# Side-chain changes in a nanobody against a bacterial UBC core domain

The site on the UBC core domain-containing protein from an Acidobacteriota bacterium posed a mixed chemical problem. A binder had to cover a largely nonpolar helical surface while accommodating the charged side chains and exposed backbone of the surrounding loops. All structures and binding outcomes described here were predicted by computer, not measured.

Target sequence: MQQDQFVRSRFPHFRRTTNRGDRIKWRGTLQPSPRSDLYDVEIAYEIPCRPHIQVVTPRLTTWGDLKRQPHTFRDGSLCVHQAHEWHGNKLIAETIIPWTCLWLAFYETWLETGCWLGEGTHPDLPEHSPFGEIVGAAA

Starting nanobody (VHH) sequence: QVQLQESGGGLVQAGGSLRLSCAASGSTISYYLVGWYRQAPGKQRELVAVIYQDRTGYADSVKGRFTISRDNAKNTVYLQMDSLRPEDTAVYYCNAYDIAPRKADYWGQGTQVTVSS

Predicted complex (target, then binder):
Amino acid sequence: MQQDQFVRSRFPHFRRTTNRGDRIKWRGTLQPSPRSDLYDVEIAYEIPCRPHIQVVTPRLTTWGDLKRQPHTFRDGSLCVHQAHEWHGNKLIAETIIPWTCLWLAFYETWLETGCWLGEGTHPDLPEHSPFGEIVGAAA
Amino acid sequence: QVQLQESGGGLVQAGGSLRLSCAASGSTISYYLVGWYRQAPGKQRELVAVIYQDRTGYADSVKGRFTISRDNAKNTVYLQMDSLRPEDTAVYYCNAYDIAPRKADYWGQGTQVTVSS
């Protein structure tokens, strides 16, 4: 798969955990700044679905009394783009992975301040999507 | 490695505007997560604005007043600061962070912004 070649080239520390033709998963560590936590993330991609991003460790926390983080789907996966911003001819290594790292930077600032630096609306969670697509997330 | 040079700071009256520049050399600025930080005397450095590719983010204290942008042809990131207030007074720093395997960050030397009432 062309996506895997670019992920391995750009992020050689990401490991492929599934290889079934049009279905692939990667697992690797992101650190949004030198002082940040290390985040072990899993990215799943199955054509024609949007990529699904999950933080495996550490367990994410919330600011104040809030029940969940901004810009997440109902299953807890990350919402790193609006629906129109990504489609299958884009490279995950140049979009999804860096956007996940930016999301983590916003998350850390939000934990400290209650302020989410990113723009956009956070609509109601979608009813059913294998990979948790929503409109108006992060951007 | 990348080297960052800030410019555009100065003294301005409240309500005024300034445009900061962060010129990069040695590497392409669009590869980095670029942030503007500021530090007032006796306070911790705080993130003000961030840009990566076409994504931007702003601290609540500056939303609607500050705009971060990038000019790839000039290899430069800008911070347009409008409606300046005395509490915006600080040294402003540009930071570039490489999230790829190198995981290196780079800082400019800073530029002073002073907003008088």

Residues were numbered sequentially along each chain, not by an antibody scheme. In the starting model, the binder's CDR2 loop lay against the target helix carrying P98, W99, L102 and F106. CDR3 reached the same helix and the target loop from Q31 to P34, while framework residues met target C115 to L117. Each candidate was made from the best design so far and compared with it.

## Y58S

Binder Y58, in CDR2, shared a backbone-to-backbone hydrogen bond with target L117. Its replacement by serine was predicted to be harmless but brought no gain, so the starting design was kept. S58 made the same bond, and binder I99 picked up a contact with target F11. A main-chain bond probably had little need of the aromatic ring.

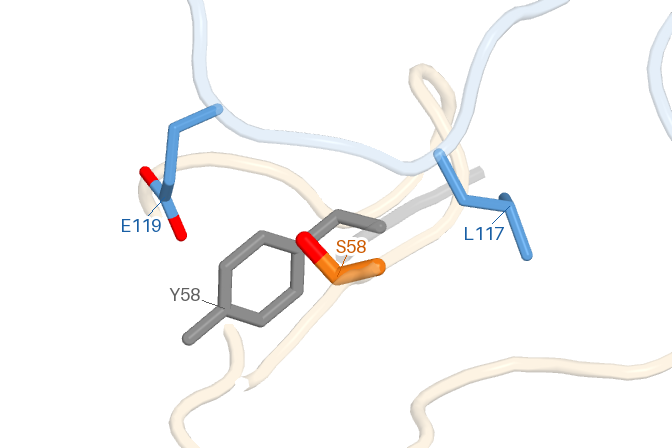
Y58S is shown with the old side chain in gray, the new one in orange, and target L117 and E119 in blue. In every panel, a dashed line is a polar contact in that particular model; the discussion ignores those that don't recur across predictions.

## Y31D+R55F+G57M

In CDR2, binder R55 formed a salt bridge with target E85 and rested against target W99 and L102, while binder G57 grazed target F106, L117 and G118. Y31, in CDR1, lightly touched target R10. The candidate ranked far lower and had no reliable pose. Loss of the arginine was a plausible cause, although a bulky residue in place of glycine could also have interfered.

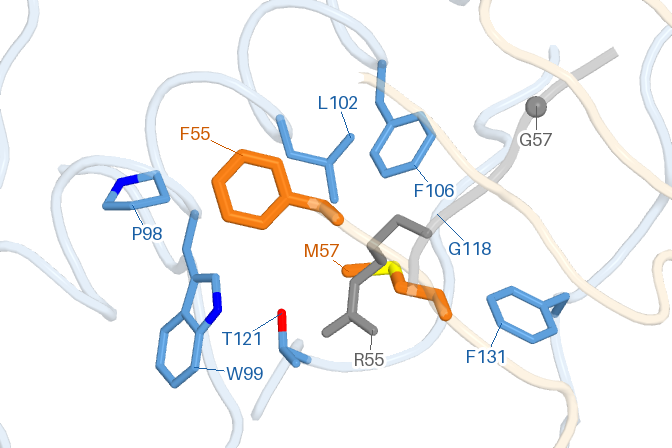
R55F and G57M are shown near target P98, W99, L102, F106 and G118.

## Y31G+A100G+D105S

Binder Y31 made marginal contact with target R10, as did the CDR3 residue A100 with target R10 and F11. D105, also in CDR3, lay against target P34. Together the changes were predicted to be harmful. The binder could not be placed with confidence, so contacts offered no explanation, but the added glycines may have loosened its loops.

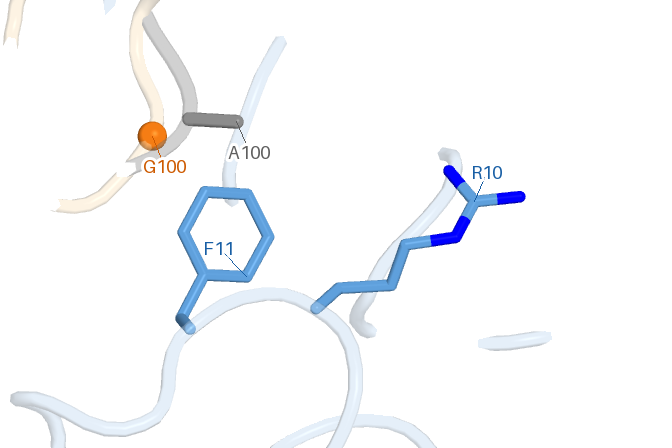
A100G is shown beside target R10 and F11.

## L33S+Y52F+I99L

These binder positions all faced the target helix: L33 in CDR1 met target L102, Y52 in CDR2 met target P98, and I99 in CDR3 met target P98 and C101. The combination ranked lower and gave no dependable structure. Serine may have removed useful nonpolar surface, but its effect could not be separated from the others.

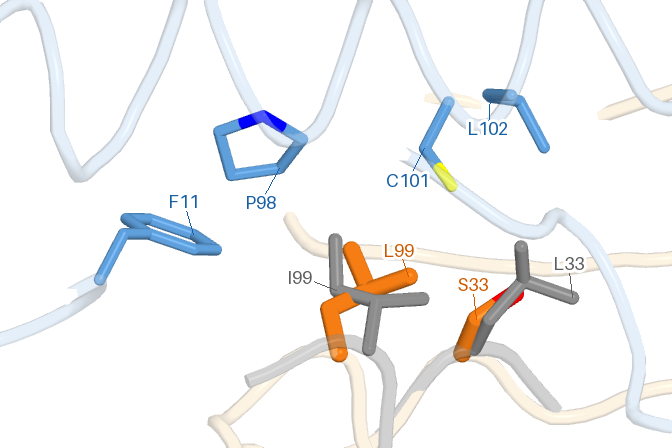
I99L and L33S are shown with target F11, P98, C101 and L102.

## R55S+G57A+D105F

This candidate replaced binder R55, which engaged target E85, W99 and L102, along with binder G57 near target G118 and binder D105 against target P34. It ranked far below the starting design, and its pose was uncertain. Serine lacked both the charge and the reach of arginine, which probably contributed.

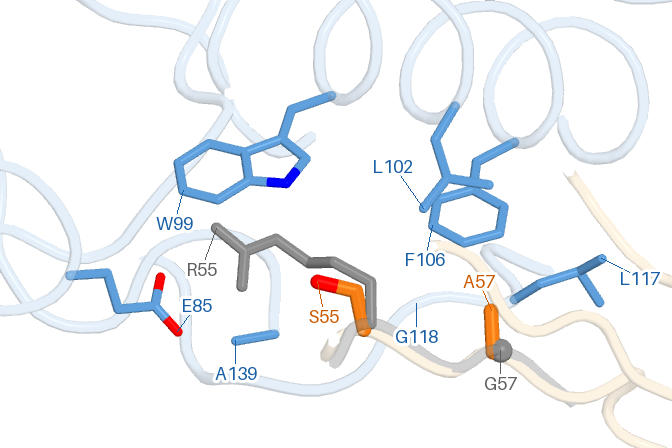
R55S and G57A are overlaid on the earlier design's pose, near target E85, W99, L102, F106 and L117.

## P101T

Binder P101, in CDR3, sat against target P12. With threonine there, the candidate ranked higher and became the best design so far.

T101 itself only brushed target H13, but the adjacent binder R102 now lay against that histidine and hydrogen-bonded to target T29. Binder Q53 lost its hydrogen bonds to target W99 and the backbone of target E94. Proline restricts the backbone, so its removal may have let CDR3 position the arginine better.

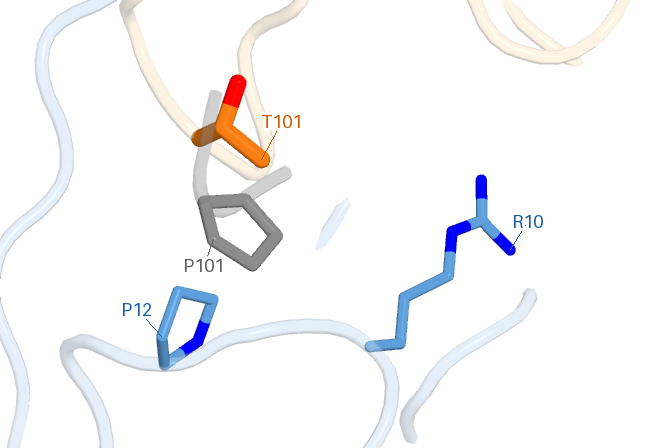
P101T is shown beside target R10 and P12.

## I99L

Binder I99, which contacted target P98 and C101, was changed to its isomer leucine. The change was predicted to be helpful and was carried forward with P101T.

L99 kept the same partners. Elsewhere, binder Q53 regained its hydrogen bonds and binder A100 met target R10, while binder V50 lost contact with target L102. Moving the side-chain branch away from the backbone may have eased the loop's fit. The result also suggested that leucine had not been the liability in L33S+Y52F+I99L, although that candidate lacked P101T.

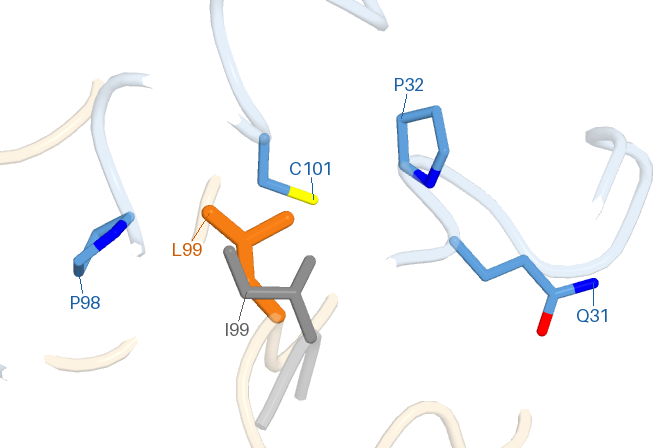
I99L is shown among target Q31, P32, P98 and C101.

## R55V

Binder R55 now hydrogen-bonded to the backbone of target V80, besides pairing with target E85 and lying against target W99 and L102. Valine alone was predicted to be very harmful, and no reliable pose emerged. A short, branched hydrocarbon apparently could not replace a long side chain that combined nonpolar contact with a charged tip.

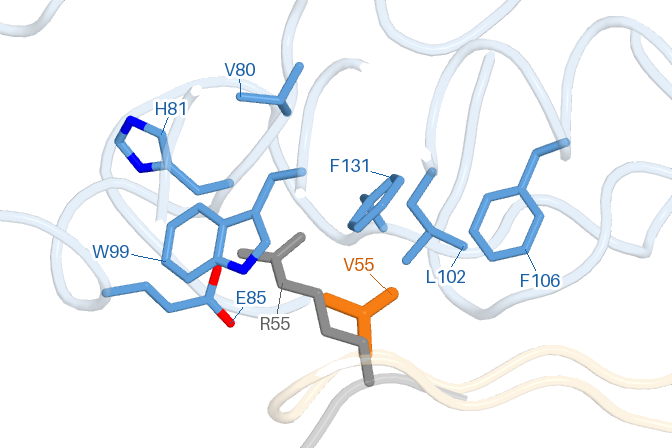
R55V is shown with target V80, E85, W99 and L102.

## V50Q+Y52F+R55Q

Within CDR2, binder V50 touched target F106, binder Y52 touched target P98, and binder R55 engaged target V80, E85, W99 and L102. This candidate ranked far lower, with its placement unresolved. Glutamine could hydrogen-bond at position 55 but carried no charge, and at position 50 it put a polar amide beside an aromatic ring. Either could have contributed.

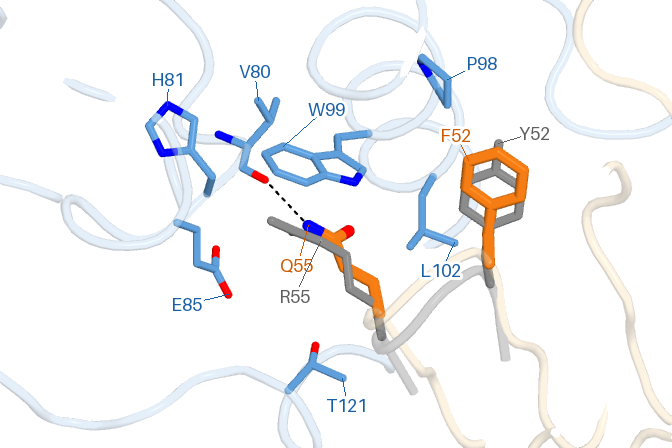
R55Q and Y52F are shown near target V80, E85, P98, W99 and L102.

## R102G

Binder R102, in CDR3, hydrogen-bonded to target H13 and T29, including the T29 backbone, and lay along target H13 and Q31. Removing its side chain gave a much lower rank. G102 retained only a glancing contact with target Q31. The arginine therefore seemed to anchor this edge of the interface, although glycine's flexibility may have added to the loss.

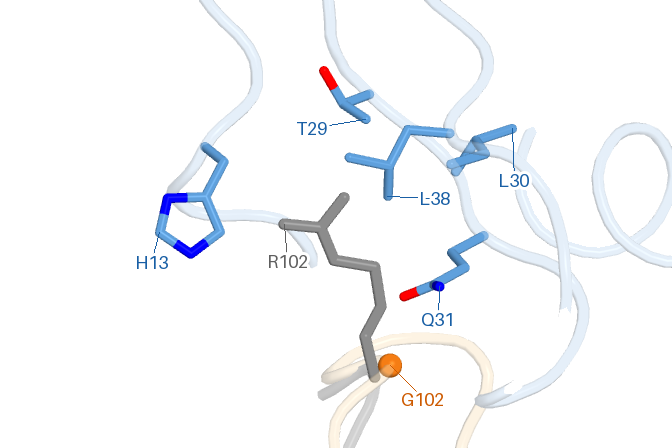
R102G is shown with target H13, T29, L30, Q31 and L38.

## L99Y

Binder L99 rested on target P98 and C101. Tyrosine in its place was predicted to be strongly harmful. No trustworthy complex was obtained, but the large ring and its hydroxyl probably did not fit a space suited to a smaller aliphatic group.

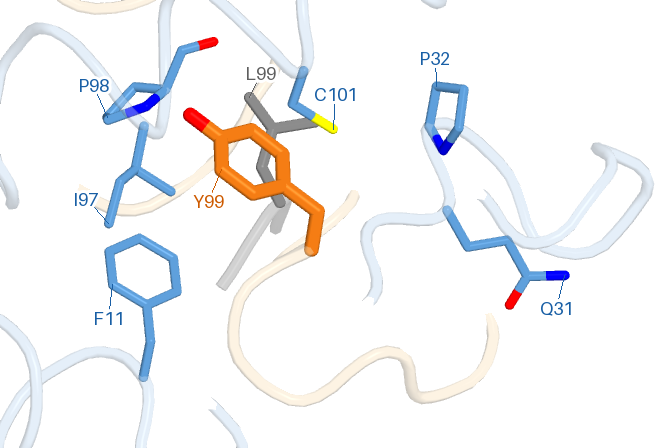
L99Y is shown among target F11, Q31, P32, P98 and C101.

## Y52N

Binder Y52 lay against target P98. The asparagine candidate ranked far below the best design so far.

N52 still touched that proline and added a hydrogen bond to its backbone. The backbone of binder Y31 also bonded to target R10, and binder V50 regained target L102. However, binder Q53 lost its bonds to target E94 and W99, and binder R55 lost its bond to target V80. The new polar contacts apparently did not compensate for reduced nonpolar bulk and disturbed neighbors.

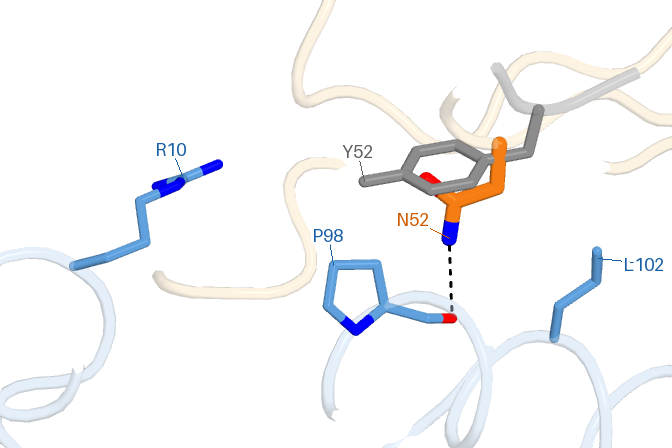
Y52N is shown with target R10, P98 and L102.

## G57S+Y58N+Y97N

Binder G57 skimmed target L117 and G118, and binder Y58 made its backbone bond with target L117. In CDR3, Y97 covered target P32, S33 and P34 and hydrogen-bonded to the backbone of target Q31. The set was predicted to be very harmful and left the pose undetermined. Since position 58 had earlier tolerated serine, losing the Y97 ring or crowding position 57 seemed the likelier causes.

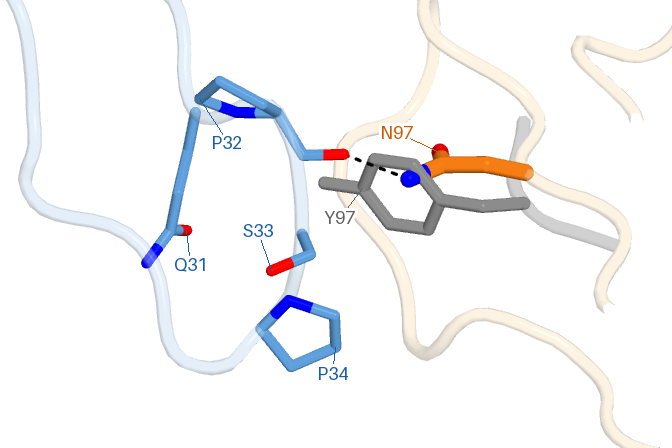
Y97N is shown beside target Q31, P32, S33 and P34.

## L33V+R102S+D105N

Binder L33 now only grazed target P32 and L102. Binder R102 held target H13, T29 and Q31, while binder D105 touched target P34 and formed a salt bridge with target R35. A far lower rank followed, without a reliable pose. Shortening the arginine may have been enough, given R102G, but neutralizing D105 also removed a charge pair.

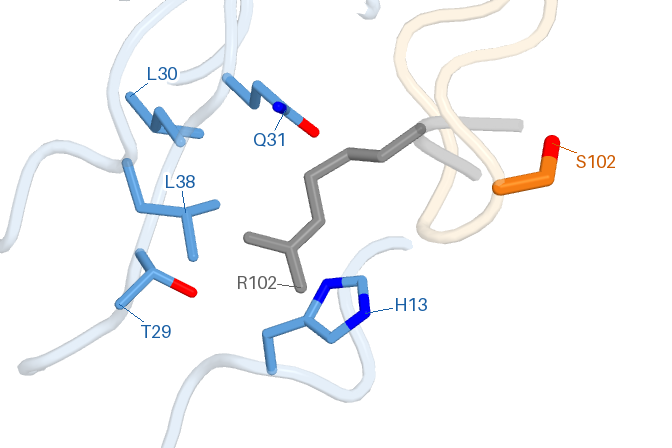
R102S is overlaid on the earlier design's pose, near target H13, T29 and Q31.

## L33P+Y58H+R102N

Here binder R102, the partner of target H13, T29 and Q31, became asparagine. The other changes affected binder L33, at the fringe of target P32 and L102, and binder Y58, bonded to target L117. The candidate ranked far lower and could not be confidently positioned. Asparagine probably lacked the arginine's reach, and proline may have distorted CDR1.

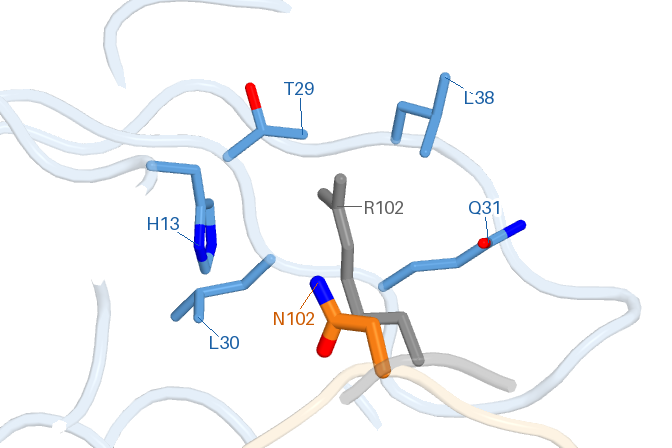
R102N is shown with target H13, T29, L30, Q31 and L38.

## R55S

Serine was introduced alone at binder R55, which contacted target V80, E85, W99 and L102. It was predicted to be highly harmful, and the pose was again uncertain. Together with R55V, this suggested that a short side chain was inadequate here whether polar or nonpolar.

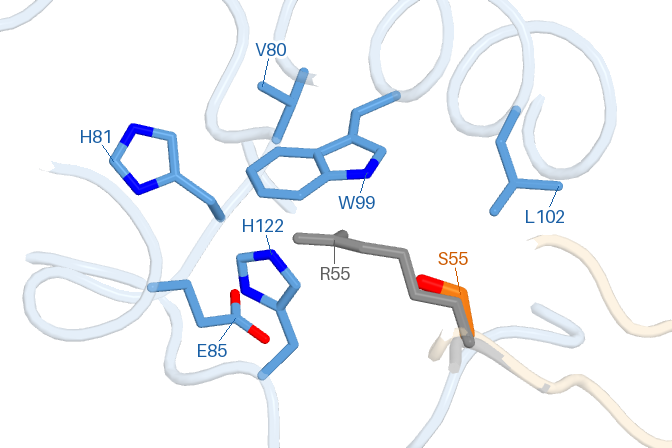
R55S is overlaid on the earlier design's pose, near target V80, E85, W99 and L102.

## Y52L+Q53L+L99V

Binder Y52 touched target P98, and binder L99 touched target P98 and C101. Q53, in CDR2, hydrogen-bonded to target W99 and the backbone of target E94. The combination ranked higher, and all three changes were kept.

Binder L52 contacted target P98 and L102, and binder L53 traded the hydrogen bonds for contact with target P98. The smaller binder V99 kept only target C101, and binder Y31 settled against target R10. Aliphatic side chains may have matched the nonpolar helix more closely, with less cost for stripping water from polar groups. No single change could be credited.

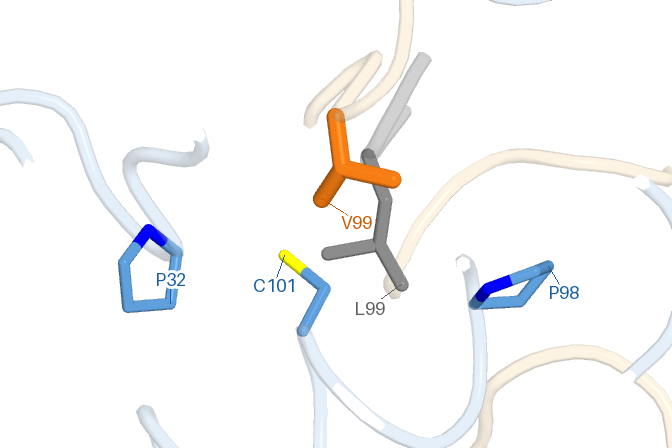
L99V is shown with target P32, P98 and C101.

## Y97F

Binder Y97 lay across target P32, S33 and P34 and hydrogen-bonded to the backbone of target Q31. Removing its hydroxyl left the rank essentially unchanged, and tyrosine was retained. F97 lost the bond but preserved the packing, which suggested that the ring supplied most of this position's value.

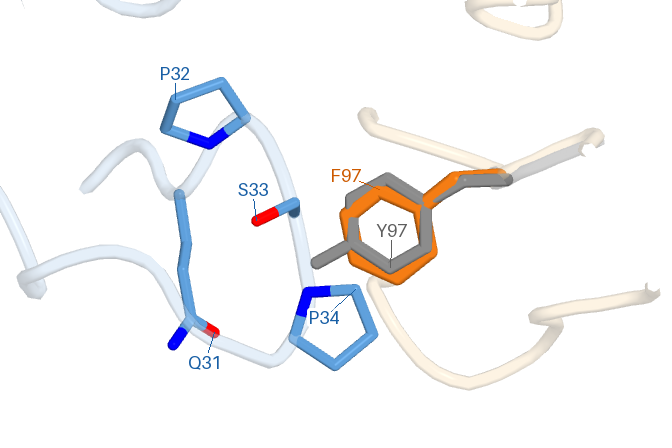
Y97F is shown beside target Q31, P32, S33 and P34.

## The design and its interface

The best design overall carried Y52L+Q53L+I99V+P101T relative to the start. It ranked far higher than the starting nanobody, and its interface was predicted with confidence.

Final sequence: QVQLQESGGGLVQAGGSLRLSCAASGSTISYYLVGWYRQAPGKQRELVAVILLDRTGYADSVKGRFTISRDNAKNTVYLQMDSLRPEDTAVYYCNAYDVATRKADYWGQGTQVTVSS

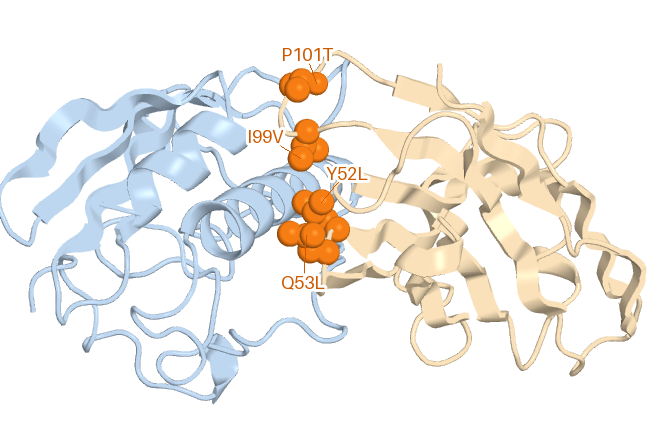
The whole final complex is shown with the target in pale blue, the binder in pale orange, and the side chains of Y52L+Q53L+I99V+P101T as orange spheres.

The predictions favored a nonpolar center flanked by two binder arginines. R55 lay against target W99 and L102, and every candidate that replaced it ranked far lower. Its earlier salt bridge to target E85 did not appear in the final model, so its length and packing may have mattered alongside its charge. Binder R102 engaged target H13, T29 and Q31, contacts that emerged after threonine replaced proline at binder position 101.

Against the target helix, the favored binder combination was leucine at 52 and 53 with a modest aliphatic residue at 99. An aromatic ring at binder position 97, with or without a hydroxyl, suited target P32 to P34. Binder position 58 bonded to target L117 through its backbone and accepted serine.

The predictions argued against shortening either arginine, placing a small polar residue at binder position 52, or putting a bulky aromatic at binder position 99. Near the helix, they favored well-fitted nonpolar contact over additional hydrogen bonds.